# A minibinder against a ricin B lectin domain

The target is a ricin B lectin domain-containing protein from Scleroderma citrinum Foug A: MSNTLQISGDNYISTSSIYVGVNSSSQVVVNGAKTKFNFKYDSGSYTISYTDKSGTKYVQLDGPKPPPLHVIVGGAGQKWVINPVSGKPSTYSISPVSDPKHAWSDPGKGVNPRWIYDQENPDSTQPQLEFLISAN

The starting design is a 67-residue minibinder: DAWRKAMSPASKETERHVLRKIREYRAKERAGTITDDERNWLAIHEQFYANFIRVQKRRYAELLAAQ

Co-folded model of the target and the binder:
Amino acid sequence: MSNTLQISGDNYISTSSIYVGVNSSSQVVVNGAKTKFNFKYDSGSYTISYTDKSGTKYVQLDGPKPPPLHVIVGGAGQKWVINPVSGKPSTYSISPVSDPKHAWSDPGKGVNPRWIYDQENPDSTQPQLEFLISAN
Amino acid sequence: DAWRKAMSPASKETERHVLRKIREYRAKERAGTITDDERNWLAIHEQFYANFIRVQKRRYAELLAAQ
């Protein structure tokens, strides 16, 4: 029996108490904009989508290889593994199914735009790789 | 630096690629031709590399501790 709840439907993403949004250049950025991302679970992984006036776009890496790559919204999308961070409610790491050694990383306040990219996923907790995902 | 020799071929390729990009961007920075987008990429590659090295060293230390 599993007590792990699957993420489903529209949720907000934040890191360091700052919301993740999508800017006018289709970049997935830590910008404080309370933004709905739709999570659809399928067979152990997720697709993540974002809808605006122009339609539905999908969260994906900006390019095939090699890392590091930025996270954008686009037409192709990709699948993500979303793993709970032990001991932290509603807190997750987000990794590409195609390259699970990497995970979403917040580059921090000194980088403009504060554009999320795929970082080498350490085996220990790192705040910049931790994202709160909540329906509220 | 035994941890470097213990890196997988894929990790060695990653290191080579990232260092090449950092050198390319830093050369543009020195020449004054770097764009804002490239400056963002340079910052990302530098963060990636610093963390990549830290992760490789830790994984090697964990490997030794498991023997």

The site combines strand residues of the target, including His70, Tyr117, Gln119 and Glu120, with loops rich in proline. These loops supply Pro66, Pro67, Pro68, Pro107, Pro113 and Pro122, along with Val111 and Trp115. The binder lays helix 3 across this surface, while helix 2 reaches Pro66.

All structures and binding outcomes here are computed rather than measured. Each trial makes replacements in the best design so far, called the parent, and is compared with it.

## Helix 2 and the far end of helix 3

Trial 1 is p.Glu15Asp/p.Leu63Arg, at binder positions in helices 2 and 3 that have no stable contact with the target. Predicted affinity is essentially unchanged, and the parent stays. Neither new side chain reaches the target, and small contact shifts elsewhere bring no net benefit.

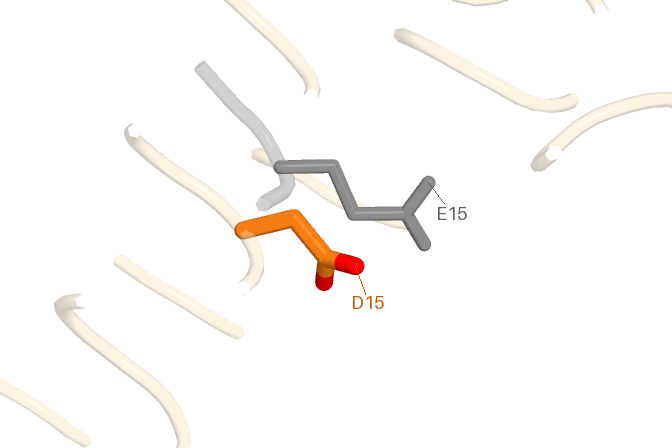
The p.Glu15Asp replacement, with the old side chain gray and the new one orange; target residues, blue in close-ups, are too distant to appear here. Throughout, dashed lines are the polar contacts of just the one model drawn; a bond that most other predictions lack is treated as absent in the text.

In trial 2, p.Arg54Lys replaces a binder arginine that only grazes the target's Gln126. The variant ties with the parent by the score and is set aside. Lysine keeps the charge but makes no lasting contact, so that glancing touch probably matters little.

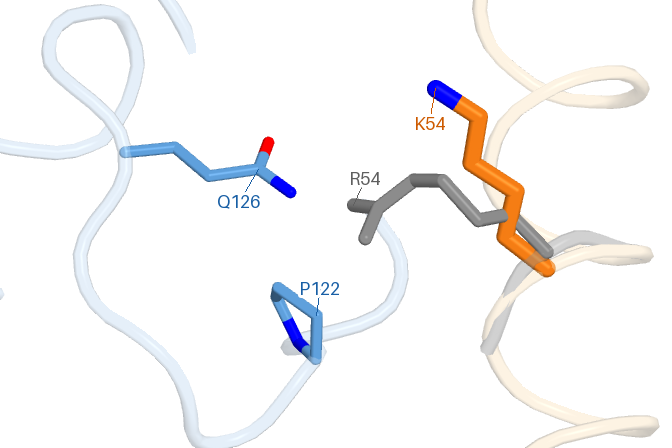
The p.Arg54Lys replacement near target Pro122 and Gln126.

## Polar contacts along helix 3

Trial 3 combines p.Asn40Leu/p.Val55Tyr. The binder's Asn40 hydrogen-bonds to the target backbone at Asn112 and Pro113, and its Val55 rests against target Glu120 and Pro122. Predicted affinity falls sharply, and the pair is dropped. No reliable binding arrangement emerges. Leucine's side chain cannot hydrogen-bond, and tyrosine may be too large for the valine's space, but either could be responsible.

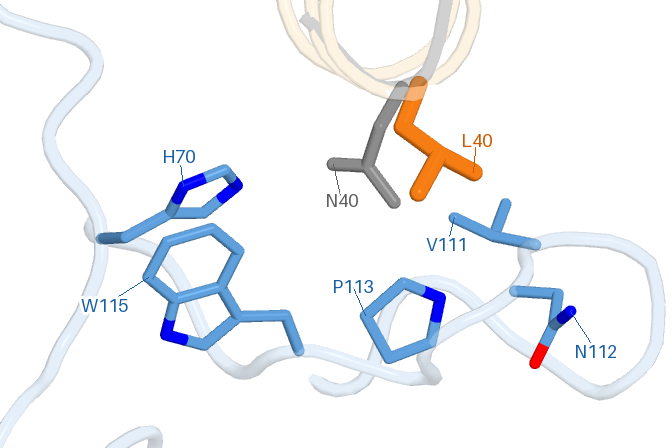
The p.Asn40Leu replacement overlaid on the parent's pose, near target Val111, Asn112 and Pro113.

Trial 4 makes p.Asn51Glu. The binder's Asn51 packs against and hydrogen-bonds to target Gln119, and also bonds to the backbone of Glu120. This variant is far inferior by the score and is discarded. The model cannot place it with confidence. An amide can both donate and accept hydrogen bonds, whereas a carboxylate only accepts. Glutamate probably loses a needed donor while bringing negative charge close to Glu120.

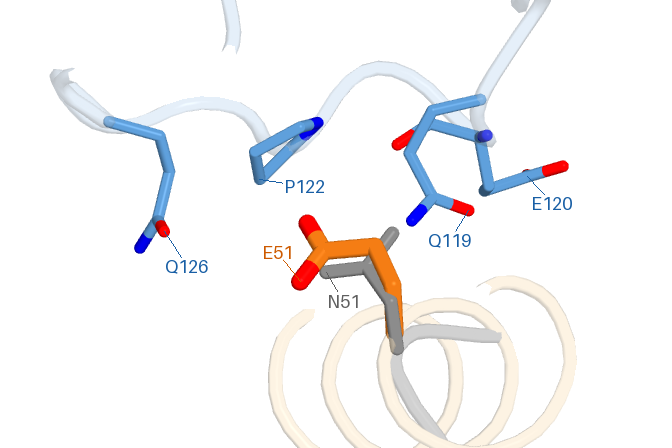
The p.Asn51Glu replacement overlaid on the parent's pose, near target Gln119 and Glu120.

In trial 5, p.Gln47Pro/p.Glu62Phe, the binder's Gln47 starts out lying against target Pro107 and hydrogen-bonding to its backbone and to Tyr117. Binder Glu62 has no regular partner on the target. Predicted affinity falls steeply, so the parent stands. The variant's position on the target is uncertain. Proline cannot reproduce those bonds and tends to distort a helix, making it the likelier cause, though it is not tested alone.

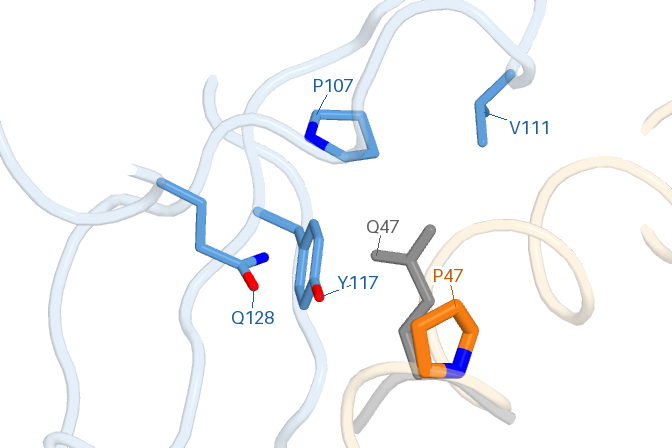
The p.Gln47Pro replacement overlaid on the parent's pose, near target Pro107 and Tyr117.

## The margins and the nonpolar contacts

Trial 6, p.Glu13Arg/p.Leu63Arg, changes binder residues that both sit clear of the target. The score hardly moves, and the pair is not kept. The arginines also stay clear, and contacts shift only modestly elsewhere. Added positive charge at these positions appears to offer nothing.

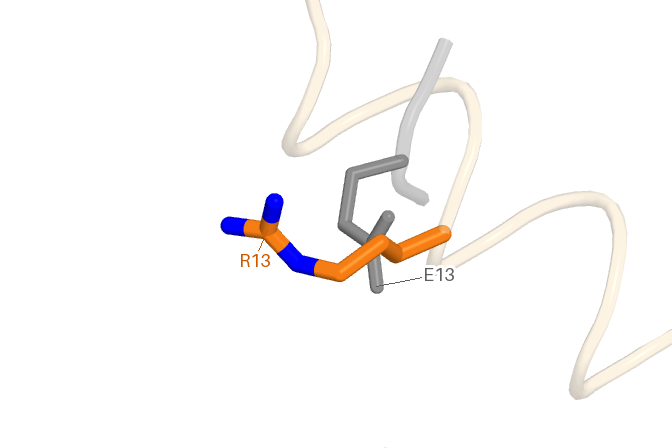
The p.Glu13Arg replacement, with no target residue near enough to draw.

Trial 7 introduces p.Gln56Ala/p.Glu62Ala. Binder Gln56 brushes target Glu120, while Glu62 makes no sustained contact. Predicted affinity holds level, leaving the parent in place. Neither alanine engages the target, which suggests that both longer side chains are dispensable.

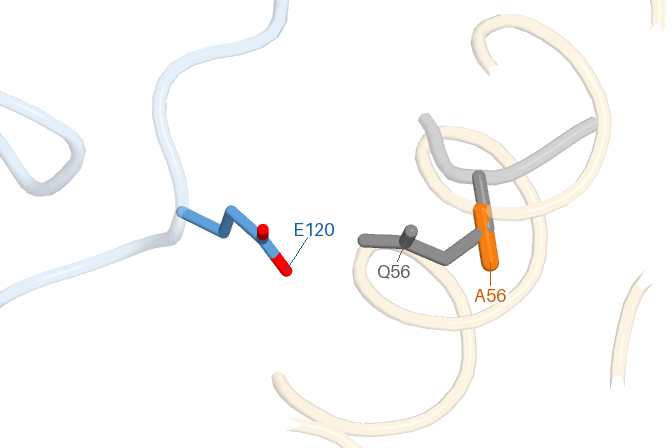
The p.Gln56Ala replacement near target Glu120.

Trial 8 is p.Ile44Ala. The binder's Ile44 nestles among the rings of target Pro68, His70, Pro107 and Tyr117. By the score the variant is greatly inferior, and it is rejected. No dependable complex is predicted. Alanine suits a helix well, so the likely problem is lost packing: its methyl group cannot fill the space that isoleucine occupies between these rings.

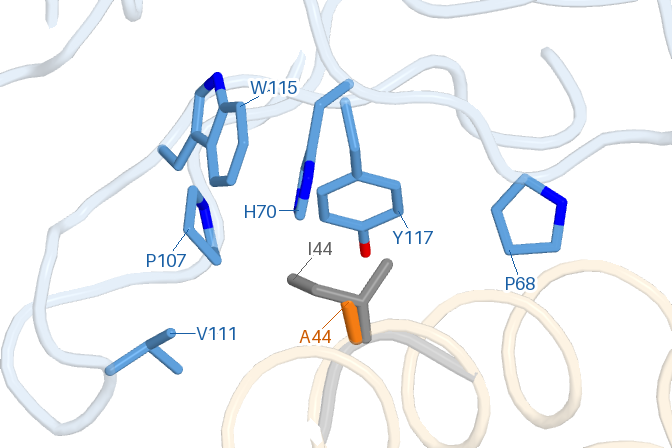
The p.Ile44Ala replacement overlaid on the parent's pose, among target Pro68, His70, Pro107 and Tyr117.

With p.Phe52Val, trial 9 replaces a binder ring that lies against target Glu120. A large fall in predicted affinity follows, and Phe52 is retained. The variant docks differently, with Val52 against target Pro107. Valine is smaller and less favorable in a helix, so it may fail to support the original arrangement, although the contacts alone do not explain so large a loss.

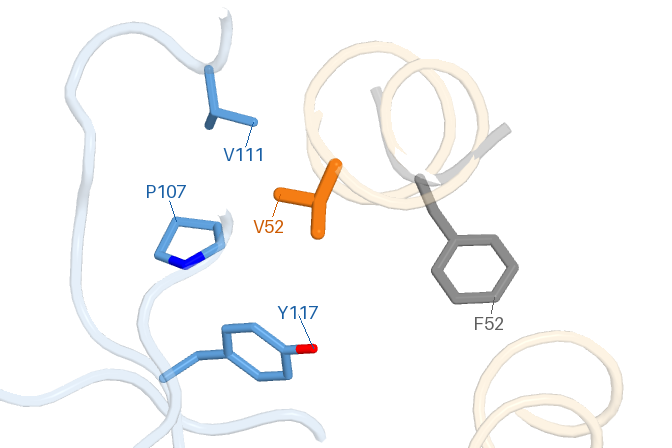
The p.Phe52Val replacement with the parent overlaid on the variant's pose, near target Pro107, Val111 and Tyr117.

Trial 10 pairs p.Trp41Phe/p.Phe48Ile. Binder Trp41 leans on target His70, and binder Phe48 contacts Pro67, Pro68, His102 and Gln119. The result is much inferior by the score and is not carried forward. The binder moves to another surface, where Phe41 meets target Ser14, Ser17, Tyr19 and Leu132, and Ile48 meets Pro89. Both replacements are nonpolar, so shape or size may be the problem, but their effects cannot be separated.

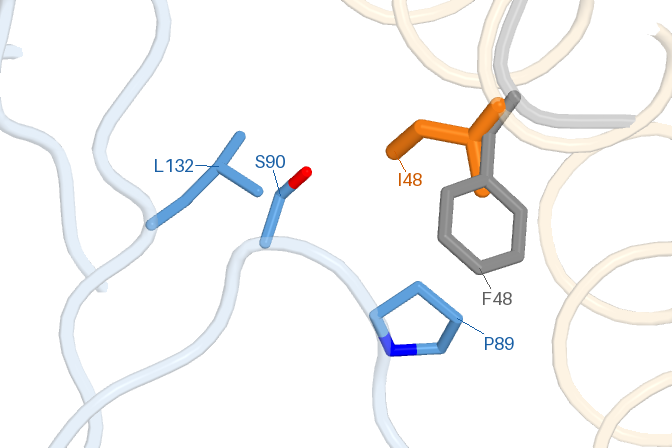
The p.Phe48Ile replacement with the parent overlaid on the variant's pose, near target Pro89, Ser90 and Leu132.

In trial 11, p.Arg58His alters a binder residue that rests on target Pro122. Predicted affinity stays about the same, and the parent continues. His58 only skims target Asp123. Elsewhere, binder Asn40 and Ile44 gain contact with Val111, while the hydrogen bonds from Asn40 to Pro113 and from Asn51 to Gln119 disappear. Arginine's packing at this edge seems optional.

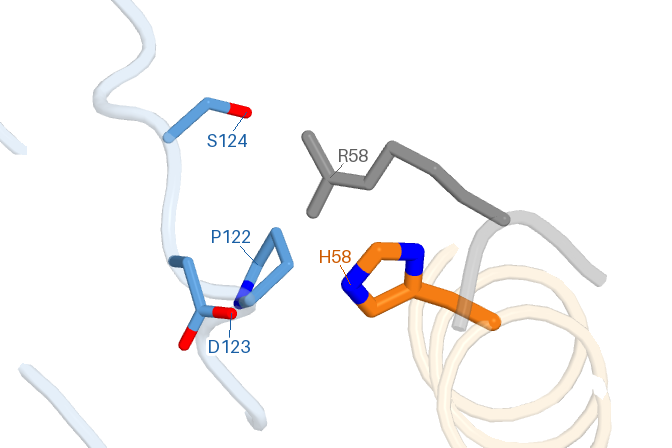
The p.Arg58His replacement near target Pro122 and Asp123.

Trial 12 makes p.Phe48Lys on its own, replacing the binder ring beside target Pro67, Pro68, His102 and Gln119. Predicted affinity falls heavily, and the variant is dropped. It has no well-defined placement. Aromatic faces pack well against proline rings, and a flexible, charged lysine is probably a poor substitute for that flat surface.

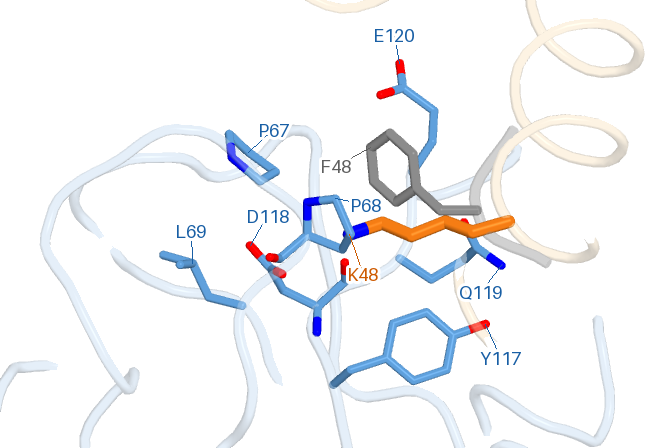
The p.Phe48Lys replacement overlaid on the parent's pose, near target Pro67, Pro68 and Gln119.

## Beside His70 and the Pro113 loop

Trial 13, p.Trp41Asp, replaces the binder tryptophan that lies against target His70. Predicted affinity rises, and this variant becomes the parent. Asp41 itself makes no persistent contact. Instead, binder Thr14 now meets target Pro67, and Asn40 packs against Val111 and Asn112, while Phe48 loses touch with His102 and Gln119. Removing the bulky ring may let the binder settle better, but the contacts give no clear explanation.

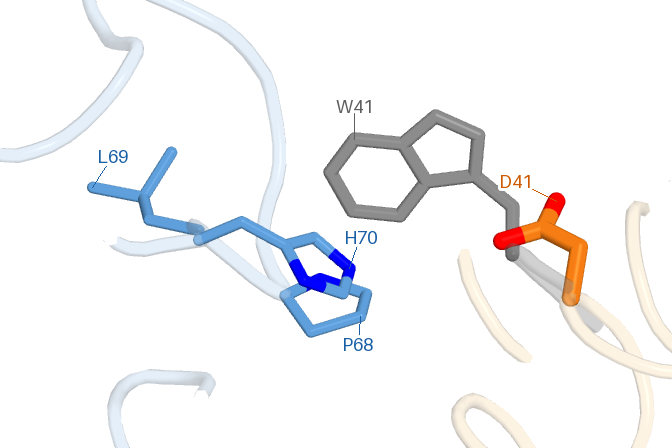
The p.Trp41Asp replacement near target Pro68, Leu69 and His70.

Trial 14 adds p.Asn40Ser/p.Leu63Arg. In the parent, binder Asn40 touches target Val111 and Asn112 and hydrogen-bonds to the Asn112 backbone, while Leu63 is away from the target. The variant is superior by the score, and both replacements pass into the new parent.

Ser40 packs against target Pro113 and hydrogen-bonds to its backbone. Binder Asp41 now bonds to His70, Ala43 meets Val111, and Ile44 trades Val111 for Trp115, although Asn51 loses its bond to Gln119. A shorter polar side chain may let the helix sit closer to the loop. Arg63 contacts nothing on the target and appeared in the neutral trials 1 and 6, so serine is the more plausible contributor, but no variant isolates it.

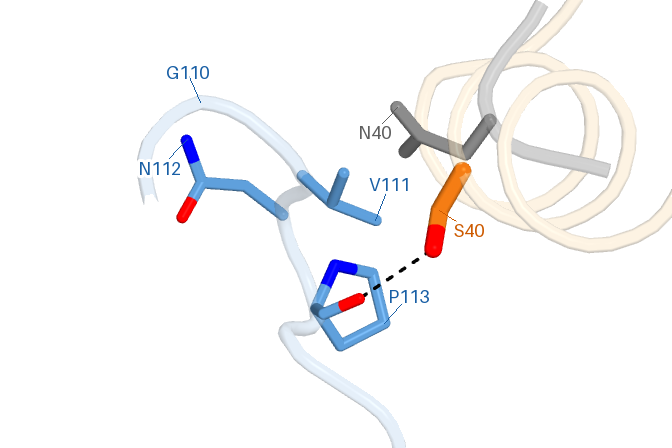
The p.Asn40Ser replacement near target Val111, Asn112 and Pro113.

## The rim and the center of the site

Trial 15 is p.His17Phe/p.Arg59His. Binder His17 sits against target Pro66. Binder Arg59, which formed a salt bridge with Glu120 in the starting design, now hardly reaches it. Predicted affinity is little changed, and the pair is left behind. Phe17 keeps the Pro66 contact, while His59 has no steady partner. Either ring seems adequate against this proline.

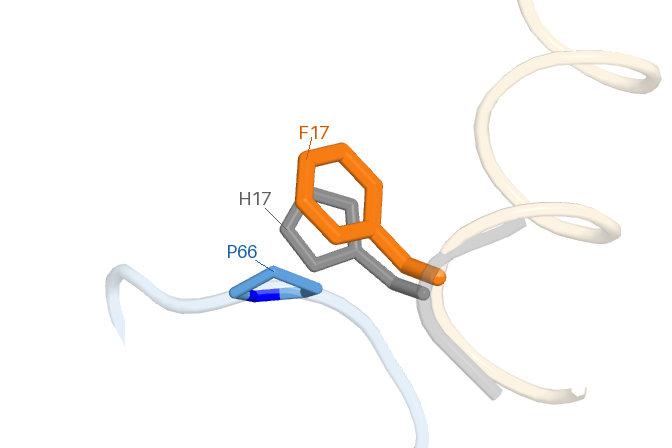
The p.His17Phe replacement beside target Pro66.

Trial 16 reverses a charge with p.Arg54Glu, where the binder arginine now lightly touches target Pro122 and Asp123. The two designs are comparable by the score, so the parent remains. Glu54 makes no lasting contact. Despite the acidic Asp123 nearby, charge seems unimportant here, perhaps because the side chain can point into solvent.

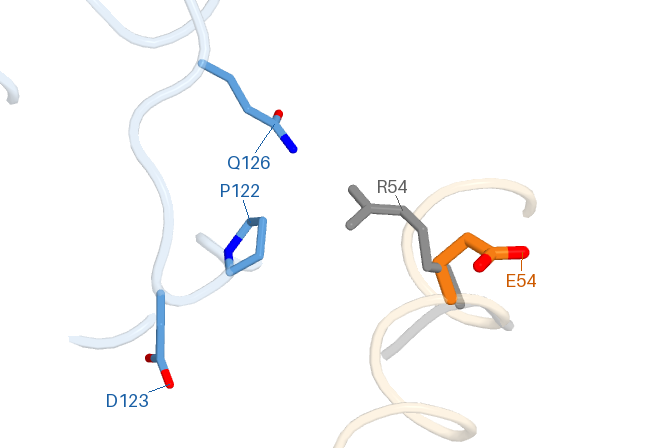
The p.Arg54Glu replacement near target Pro122, Asp123 and Gln126.

In trial 17, p.Arg58Val replaces another binder arginine that just reaches target Pro122 and Asp123. Predicted affinity neither rises nor falls appreciably, and the replacement is not adopted. Val58 is out of steady contact. Together with the histidine in trial 11, this suggests that the position contributes little.

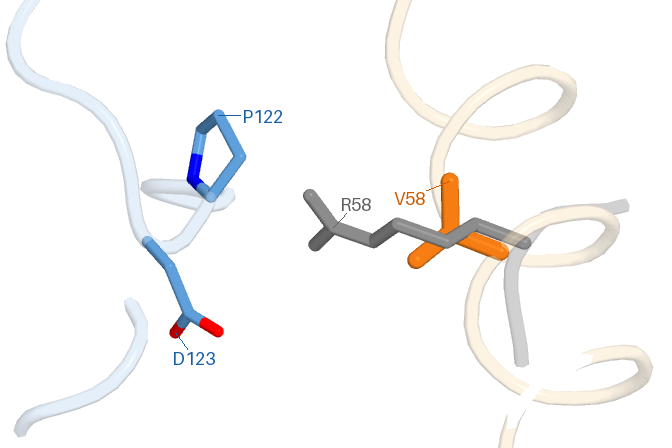
The p.Arg58Val replacement near target Pro122 and Asp123.

Trial 18 combines p.Lys21Gln/p.Asn51Asp. Binder Lys21 has no stable target contact, while Asn51 still packs against Gln119 and bonds to the Glu120 backbone. Predicted affinity falls a long way, and the parent is kept. No trustworthy arrangement is found. Aspartate is about the size of asparagine, so the resemblance to trial 4 points to added charge or a lost donor rather than length. A contribution from Gln21 cannot be excluded.

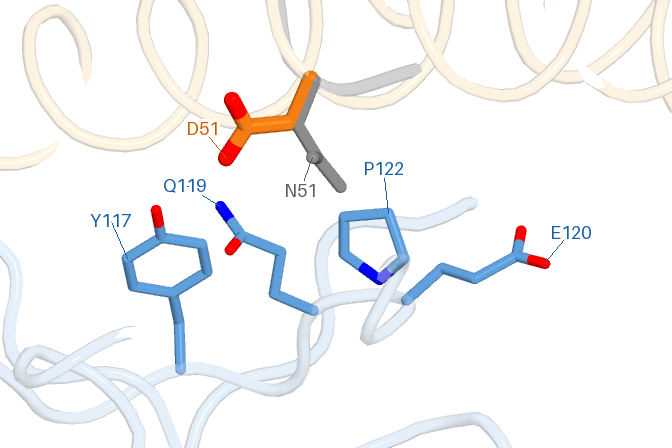
The p.Asn51Asp replacement overlaid on the parent's pose, near target Tyr117, Gln119 and Glu120.

Trial 19 makes p.Phe48Asn, where the binder's ring now rests on target Pro67 and Pro68. The variant proves far inferior by the score and is discarded. Its placement is unresolved. Neutral asparagine fares badly, as charged lysine did, so the shared problem is probably loss of the broad nonpolar face. The isoleucine in trial 10 fits this reading, though it came with another replacement.

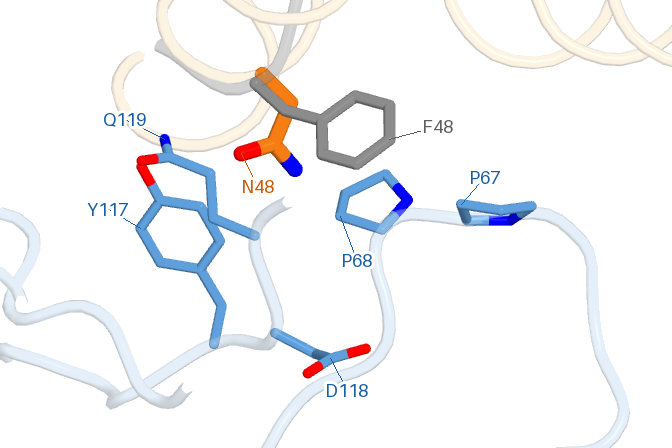
The p.Phe48Asn replacement overlaid on the parent's pose, near target Pro67, Pro68 and Tyr117.

## The whole interface

The best design is the parent established in trial 14, carrying p.Asn40Ser/p.Trp41Asp/p.Leu63Arg. Its predicted affinity is far above that of the starting design, and its interface is modelled with confidence.

Its sequence is: DAWRKAMSPASKETERHVLRKIREYRAKERAGTITDDERSDLAIHEQFYANFIRVQKRRYAERLAAQ

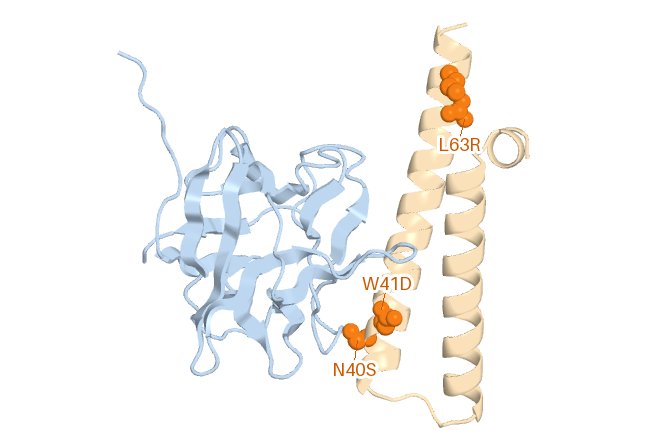
The final complex, with the target pale blue, the binder pale orange and the side chains that differ from the start as orange spheres.

The predictions favor a binder that grips this target with the middle of helix 3. Position 44 needs a substantial nonpolar side chain, such as isoleucine, among target Pro68, His70, Pro107, Trp115 and Tyr117. Position 48 favors an aromatic face against Pro67 and Pro68. Neutral amides suit position 47, bonding to Tyr117 and the Pro107 backbone, and position 51, bonding to the Glu120 backbone. Phe52 is worth keeping, although it makes no steady contact in the final model.

At the His70 end, the predictions favor small polar residues, with Asp41 beside the histidine and probably Ser40 against Pro113. Binder Thr14, His17, Ala43 and His45 add packing around this center, while positions 54 and 58 tolerate varied side chains.

The changes to avoid are shrinking Ile44 or Phe52, making position 48 polar, placing an acid at 51 and, most likely, putting proline at 47.